A phenylalanine on the face of a helix marks this site on the target, a plasmid stabilization system protein from the Chryseobacterium group. Acidic residues lie along the same helix, and a second helix carries several lysines and an arginine.

Target sequence: MAYKIVLSPKAEIEISDAFYYYSRFSKSAAKSFKKQLSDSYRKIRQNPFFEKKYYNVRILPFSKYPYIILFRVDETAKKVFVLSVFCTHQNPEKYP

Starting nanobody sequence: QVQLVETGGGLVQAGGSLRLSCATSGFFVYASDMGWYRQAPGKERELVASISAFGDIKYADSVKGRFTISRDNAKNTISLEMNSLKPDDTAVYYCNIESIAMMDEDNWGQGTQVTVSS

The two are predicted to dock like this:
């Protein structure tokens, strides 16, 4: 049975803000961001045991965008807790 | 906890106007697919109007020119302005929201009754 993704409030805000940021520049960029997110969720749900960065926190970077998903895995509950989705390159102009 | 609350329903004479509102908590309207649906007794629930996370708007043919969907990012609400109401518009109206952050989960409100008398 695949893992269930549970978003922290911080992660939901970060994802929504990133989407809004790209949507102001083009529909294509926003659609691509959403697809990257969906593809990343699929990978994590199928096999969440990606490289640990520190303690029990694992990472999965987006391939086309400078964002990383930070998460931890609860094997017993079959859940993945997404802690943060943040930009790896600080933009001089942050999100609007 | 995610909550969707529809308001603005009621009884109105044919030709009149109503404005439905859907207040949300736990979602961000600027990053959600949203829609208004309606269901009359004995009929299937049907789409009335939608606005995508990308800003694309659609209307059912039966309401084009009479209804307007909008969203207010600052208030985190969506609305349906209904003009030139007809008895055939009588139904329970539901708002639906699906966040792009959790694309496999959508949420529905409890519905608000709209009754259009002749």
């Amino acid at each position: 049975m695949a893992y269930k993704i549970v978003l922290s409030p911080k992660a939901e805000i970060e994802i929504s803000d990133a989407f809004y940021y790209y949507s102001r520049f083009s529909k294509s960029a926003a659609k691509s961001f959403k697809k990257q997110l969906s593809d990343s969720y699929r990978k994590i749900r199928q096999n969440p045991f990606f490289e640990k960065k520190y303690y029990n926190v694992r990472i999965l970077p987006f391939s086309k965008y400078p964002y990383i998903i930070l998460f931890r895995v609860d094997e017993t509950a079959k859940k993945v807790f997404v802690l943060s989705v943040f930009c790896t390159h600080q933009n001089p102009e942050k999100y609007p | 906890q995610v909550q969707l609350v529809e308001t603005g329903g009621g009884l109105v004479q044919a030709g009149g106007s109503l404005r439905l509102s859907c207040a949300t908590s736990g979602f961000f309207v600027y990053a959600s697919d949203m829609g208004w649906y309606r269901q009359a007794p004995g009929k299937e629930r049907e789409l009335v109007a939608s606005i995508s996370a990308f800003g694309d708007i659609k209307y059912a043919d039966s309401v084009k020119g009479r209804f307007t969907i909008s969203r207010d990012n600052a208030k985190n609400t969506i609305s349906l302005e209904m003009n030139s109401l007809k008895p055939d518009d009588t139904a329970v109206y539901y708002c639906n929201i699906e966040s792009i952050a959790m694309m496999d989960e959508d949420n529905w409100g409890q519905g608000t009754q709209v009754t259009v008398s002749s």

Numbering is sequential along each chain rather than by an antibody scheme. All structures and outcomes are computed, and none has been checked by experiment.

The phenylalanine is target F19, and all three binder loops reach it. CDR1 follows its helix, CDR2 extends toward the lysines, and CDR3 stretches across to target L7, Y41 and R45. Each trial changes the working design, meaning the best binder so far, and is compared with it.

Trial 1 makes A101->V in CDR3, where the alanine rests against target I15 and its backbone hydrogen-bonds to Y41. The change is predicted to be severely damaging. No reliable binding pose emerges, which suggests that there is too little room for a branched side chain.

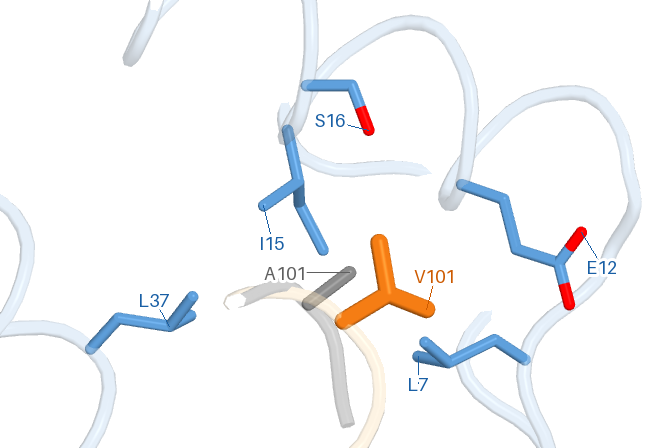
A101->V is shown near target E12, I15 and L37, with the old side chain gray, the new one orange and target residues blue. In every panel, a dashed line is a polar contact in that particular model; a bond that most other predictions lack is treated as absent in the text.

Trial 2, A53->G/D104->N, alters a CDR2 contact with target F19 and a CDR3 salt bridge to target R45. Predicted affinity falls sharply, and the binder cannot be placed with confidence. The lost methyl group, the lost charge or both could be responsible.

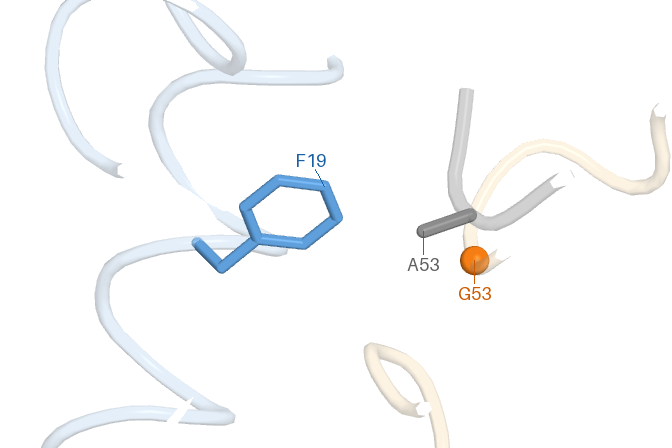
A53->G is shown beside target F19.

Trial 3 makes A53->M/I100->V. Both original residues touch target F19, and the CDR3 isoleucine also meets target K34. The pair is favored by the calculation and enters the working design. V100 keeps both contacts and M53 spans target F19 and K34, although binder D33 loses its salt bridge to that lysine. Methionine may fill the space between the ring and the lysine's hydrocarbon stem, but neither change is tested alone.

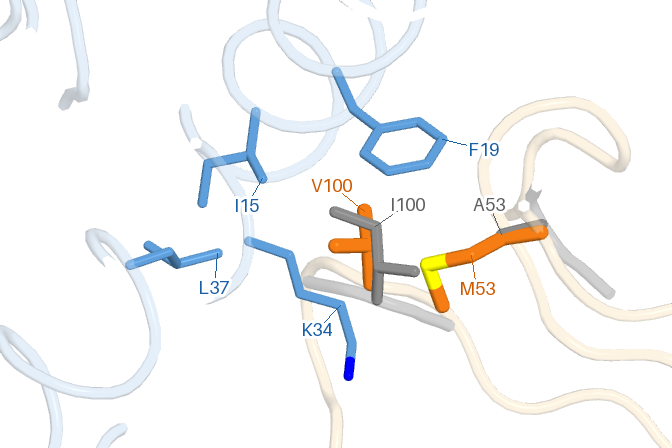
A53->M/I100->V is shown with target I15, F19, K34 and L37.

In trial 4, F54->E replaces a CDR2 ring lying among target F19, K27, A30, K31 and K34. The calculation strongly disfavors it and finds no dependable pose. Despite its three lysines, this patch seems to need nonpolar packing more than an opposite charge.

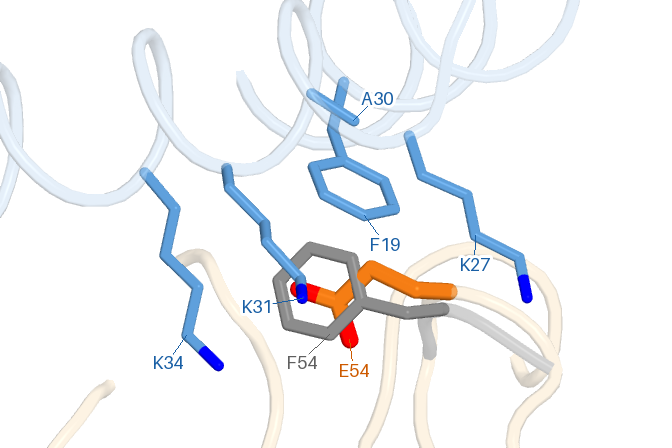
F54->E is shown among target F19, K27, A30, K31 and K34.

Trial 5 tests F28->Y/S99->R. The CDR1 phenylalanine lies on target I13 and S16, while the CDR3 serine only grazes S16. Predicted affinity rises, and both changes are carried forward. Y28 keeps the same partners, and R99 forms a salt bridge with target E12. Binder M102 also gains target I5 and Y41, while A101 loses a contact with E12. The new charge pair is a plausible source of the gain, though the tyrosine may contribute.

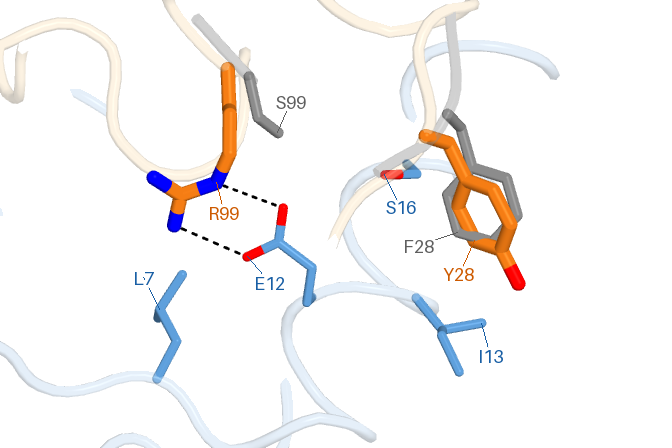
F28->Y/S99->R is shown with target L7, E12, I13 and S16.

Trial 6 makes Y28->R, replacing the tyrosine over target I13 and S16. This is predicted to be advantageous, and R28 joins the working design. The arginine touches the same two residues, so the contacts do not explain the gain. Longer-range attraction to target E12 and D17 is one possibility.

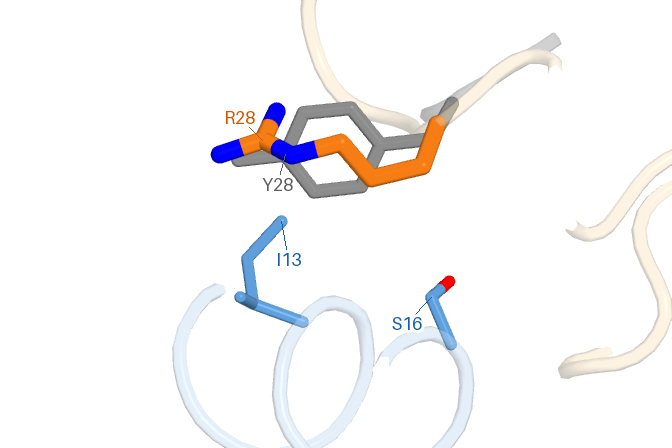
Y28->R is shown against target I13 and S16.

Trial 7, D56->E, lengthens the CDR2 acid that pairs with target K27. The change is predicted to be tolerated, with no clear gain, so D56 stays. Glutamate makes the same salt bridge, probably because the flexible lysine accommodates either length.

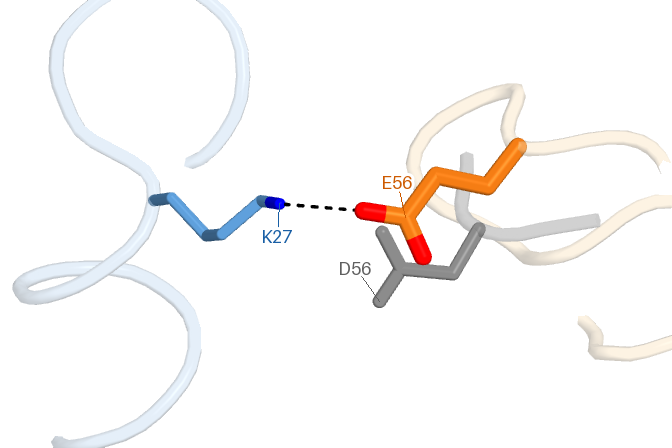
D56->E is shown next to target K27.

Trial 8 makes R28->Y/V100->D, where the arginine touches target I13 and S16 and the valine touches target F19 and K34. Predicted affinity falls steeply, and no convincing pose remains. Tyrosine undoes the gain of trial 6 but allowed a pose earlier, so the larger problem is probably the charged aspartate in a nonpolar contact.

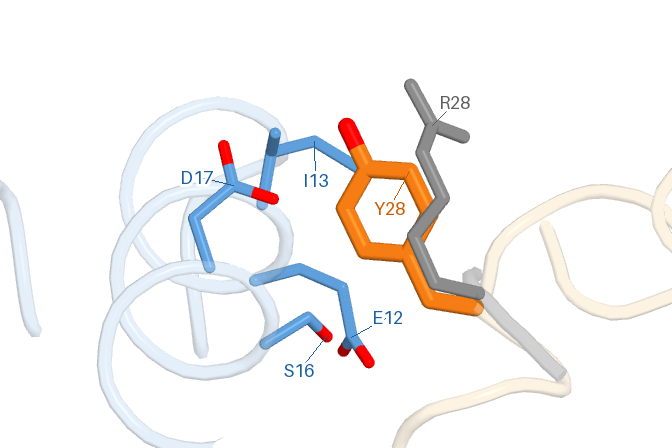
R28->Y is laid onto the earlier design's pose, near target E12, I13, S16 and D17.

Trial 9, R28->E/D104->P, changes the same arginine over target I13 and S16, along with the aspartate paired with target R45. The combination is heavily disfavored by the calculation, leaving the binder's placement uncertain. Glutamate may be repelled by the acidic helix, while proline removes a charge and constrains the loop. Their effects cannot be separated.

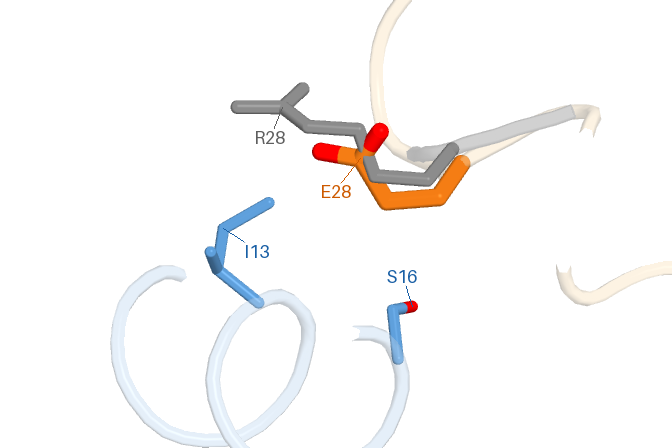
R28->E is laid onto the earlier design's pose, beside target I13 and S16.

Trial 10 makes Y30->V/F54->G. The CDR1 tyrosine lies against target S16 and Y20 and hydrogen-bonds to D17, and the phenylalanine covers target F19, K27, A30 and K31. The pair is predicted to be damaging. V30 retains only target Y20, and G54 makes no lasting contact. Binder R28 gains a salt bridge to target D17, which apparently does not make up for the lost packing.

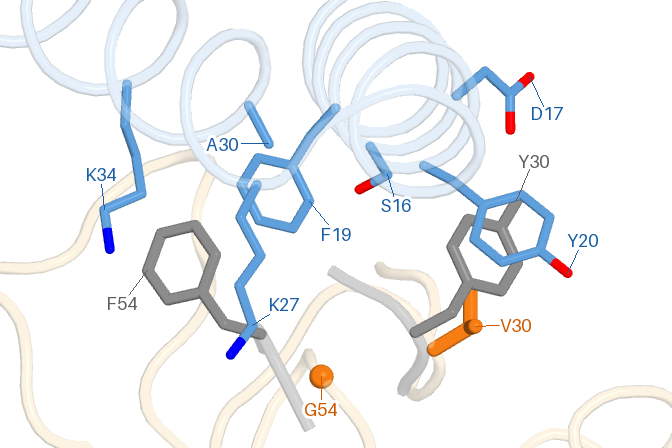
Y30->V/F54->G is shown with target S16, D17, F19, Y20, K27 and A30.

Trial 11 replaces the same two rings, with the same initial contacts, through Y30->Q/F54->W. Predicted affinity is about level, and the working design stands. W54 covers the four residues that phenylalanine did, Q30 touches only target Y20, and R28 again pairs with target D17. Set against trial 10, this suggests that a ring matters more at position 54 than at 30, although opposing effects could be cancelling.

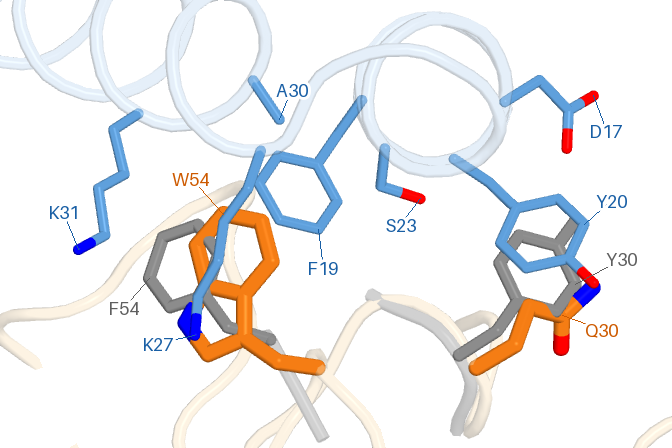
Y30->Q/F54->W is shown with target D17, F19, Y20, K27, A30 and K31.

Trial 12 tests G26->Y/R28->I in CDR1, where the glycine brushes target E12 and the arginine lies on I13 and S16. The calculation strongly disfavors the pair. Both new residues touch target E12, with Y26 adding a hydrogen bond, and I28 keeps the arginine's partners. Binder F54 and V100 gain target S23 and S16, but binder Y30, A31 and M53 lose target S16, F19 and K34, respectively. A shifted fit or the missing positive charge may outweigh the added contacts.

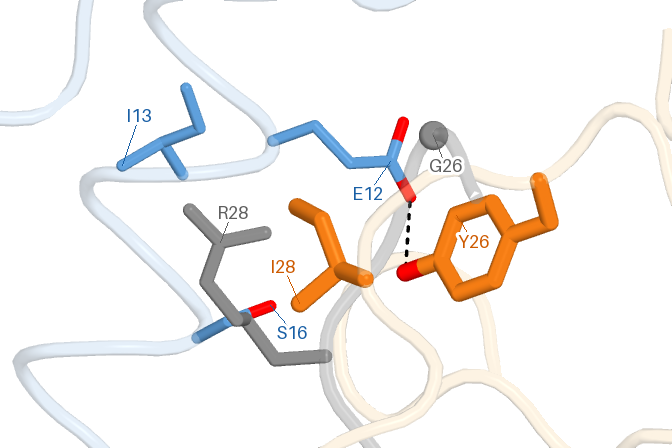
G26->Y/R28->I is shown near target E12, I13 and S16.

Trial 13 makes M103->Q/D104->L in CDR3, where the methionine leans on target K34 and the aspartate pairs with target R45. A large fall in predicted affinity follows. Q103 still touches the lysine and adds a hydrogen bond to its backbone, whereas L104 scarcely reaches the arginine. The lost salt bridge is a likely cause, consistent with trials 2 and 9, though none of the three isolates it.

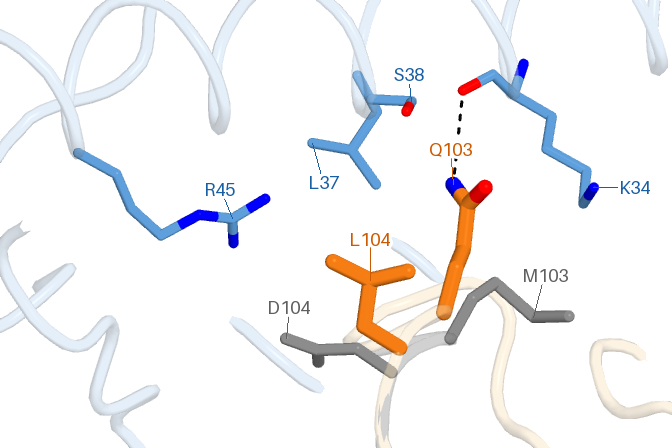
M103->Q/D104->L is shown with target K34, L37, S38 and R45.

Trial 14 is A101->D/M102->L. The alanine now sits against target E12 and I15, with its backbone bonded to Y41, and the methionine contacts target I5, L7 and Y41. The changes are predicted to be highly damaging and yield no trustworthy pose. Aspartate would bring bulk and negative charge beside a target glutamate, which may be explanation enough. The effect of leucine is unknown.

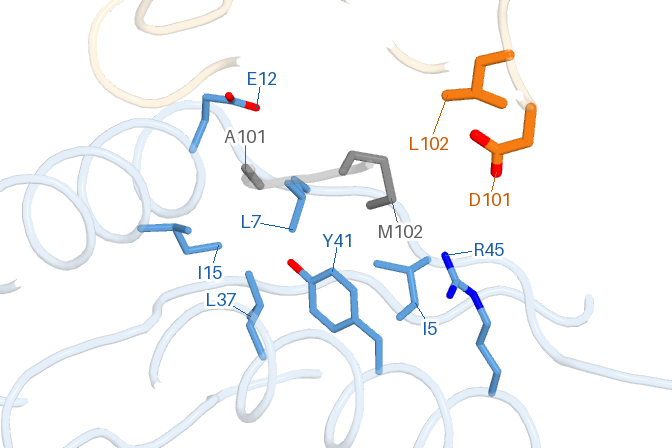
A101->D/M102->L is laid onto the earlier design's pose, among target I5, L7, E12, I15 and Y41.

Trial 15, Y30->R/R99->S, replaces the tyrosine at target S16, D17 and Y20 and the arginine paired with target E12. Predicted affinity falls. R30 keeps target Y20, and both it and R28 form salt bridges to D17. S99 hydrogen-bonds to target E12, while binder M102 loses target I5 and Y41. Those contacts arrived with R99 in trial 5, so this arginine may help seat CDR3 in a way that charge pairs elsewhere do not replace.

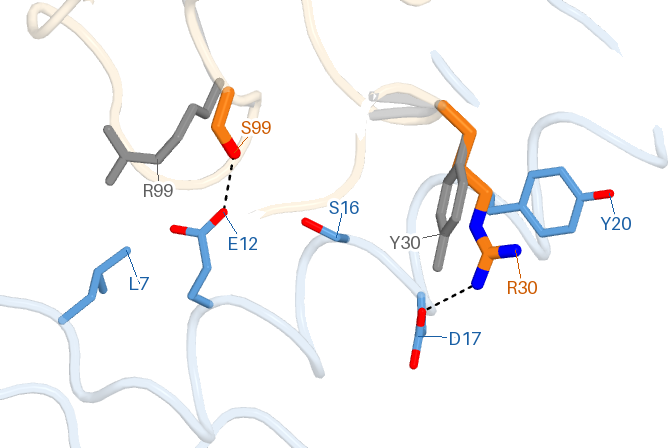
Y30->R/R99->S is shown with target E12, S16, D17 and Y20.

In trial 16, F54->S puts a small polar residue in place of the ring over target F19, K27, A30 and K31. It is strongly disfavored by the calculation. S54 makes only glancing contact with target K27, and binder A31 loses target F19. This supports a need for a broad nonpolar surface here, although it does not explain why the glycine-containing pair in trial 10 suffers less.

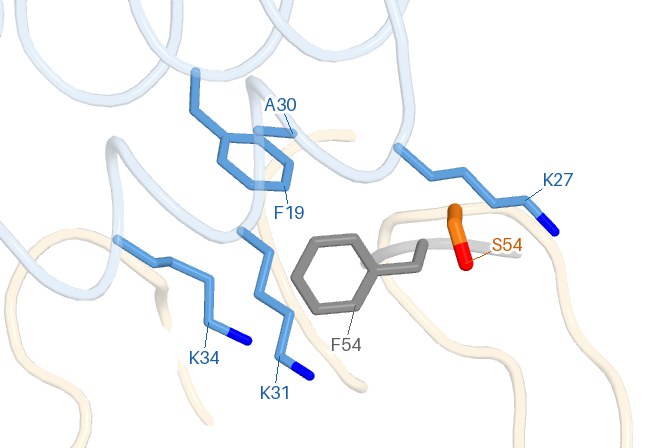
F54->S is shown among target F19, K27, A30, K31 and K34.

Trial 17 makes F54->L/A101->V, changing that same ring and the alanine at target E12, I15 and Y41. Predicted affinity drops far, and the model settles on no clear pose. The valine alone had this effect in trial 1, so the result says little about leucine at position 54.

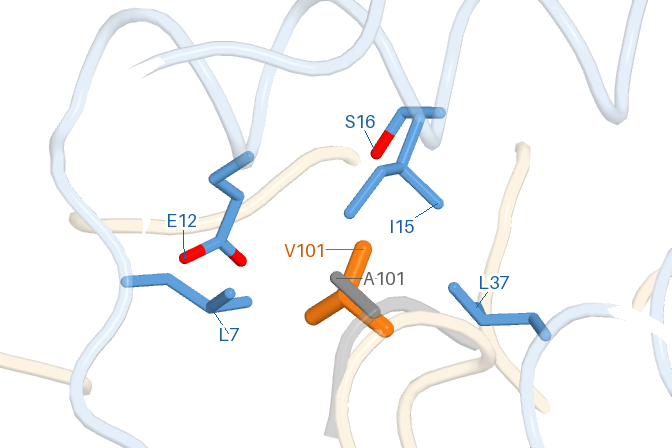
A101->V is shown near target L7, E12, I15, S16 and L37.

Trial 18, M53->V/M102->E, replaces one methionine on target F19 and K34 and another on target I5, L7 and Y41. The pair is predicted to be very damaging. V53 keeps only target F19, E102 hardly meets I5 and L7, and binder A31 loses its contact with F19. A carboxylate probably suits the nonpolar strand poorly, and the shorter reach of valine may add to the cost.

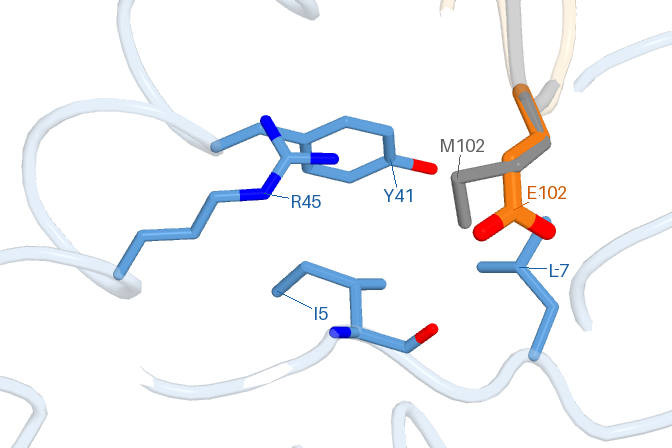
M102->E is shown with target I5, L7, Y41 and R45.

Trial 19 makes G26->D/A101->H, where the glycine lightly touches target E12 and the alanine meets E12, I15 and Y41. The calculation disfavors it by a wide margin and gives no reliable pose. Histidine probably crowds the site, as other replacements for this alanine appear to, and aspartate may also repel target E12.

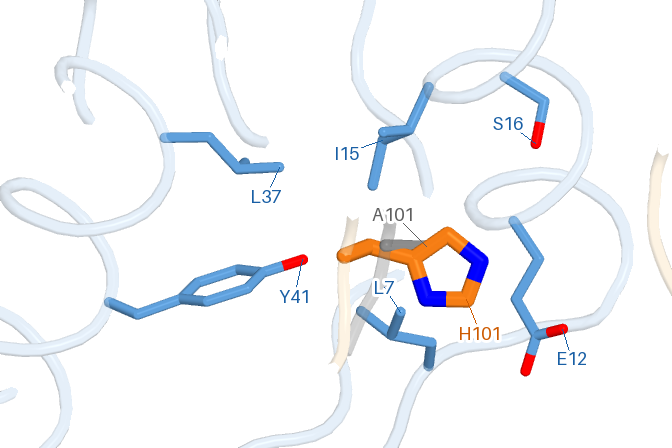
A101->H is shown near target E12, I15, L37 and Y41.

The best design overall is the one reached in trial 6, which carries F28->R/A53->M/S99->R/I100->V. Its predicted affinity is far above that of the start, and its interface is modelled with moderate confidence.

Final sequence: QVQLVETGGGLVQAGGSLRLSCATSGFRVYASDMGWYRQAPGKERELVASISMFGDIKYADSVKGRFTISRDNAKNTISLEMNSLKPDDTAVYYCNIERVAMMDEDNWGQGTQVTVSS

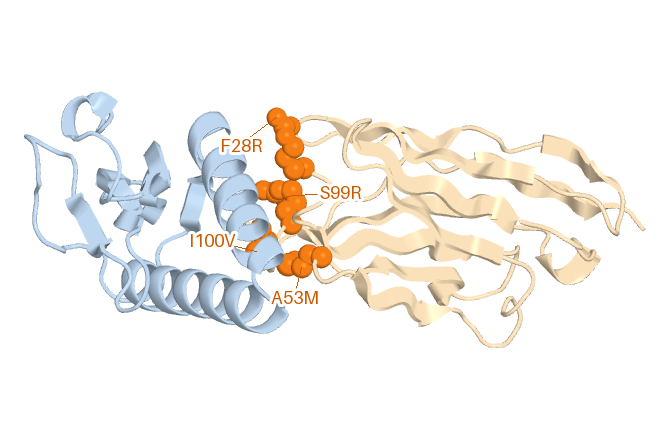
The whole final complex is shown with the target pale blue, the binder pale orange and the side chains that differ from the start as orange spheres.

The predictions favor a binder that surrounds target F19 and the neighboring lysine stems with nonpolar side chains. That means an aromatic ring at binder position 54, either phenylalanine or possibly tryptophan, supported by A31 and the jointly introduced M53 and V100. In CDR3, they favor a small alanine at 101, close to target I15 and Y41, and a nonpolar residue such as methionine at 102, facing target I5 and L7.

Around this core, the preferred charges complement the target. Arginine is favored at binder position 28 on the acidic helix and probably at 99 opposite target E12, with aspartate at 104 opposite target R45 and either acid at 56 opposite target K27. Position 30 appears more forgiving.

The clearest things the predictions advise against are a small polar or acidic residue at 54 and added bulk at 101. Paired changes also argue, less directly, against acids at 28, 100 and 102, replacing G26 and removing the charge at 104. Extra hydrogen bonds or salt bridges bring no predicted benefit in the variants that also give up established packing.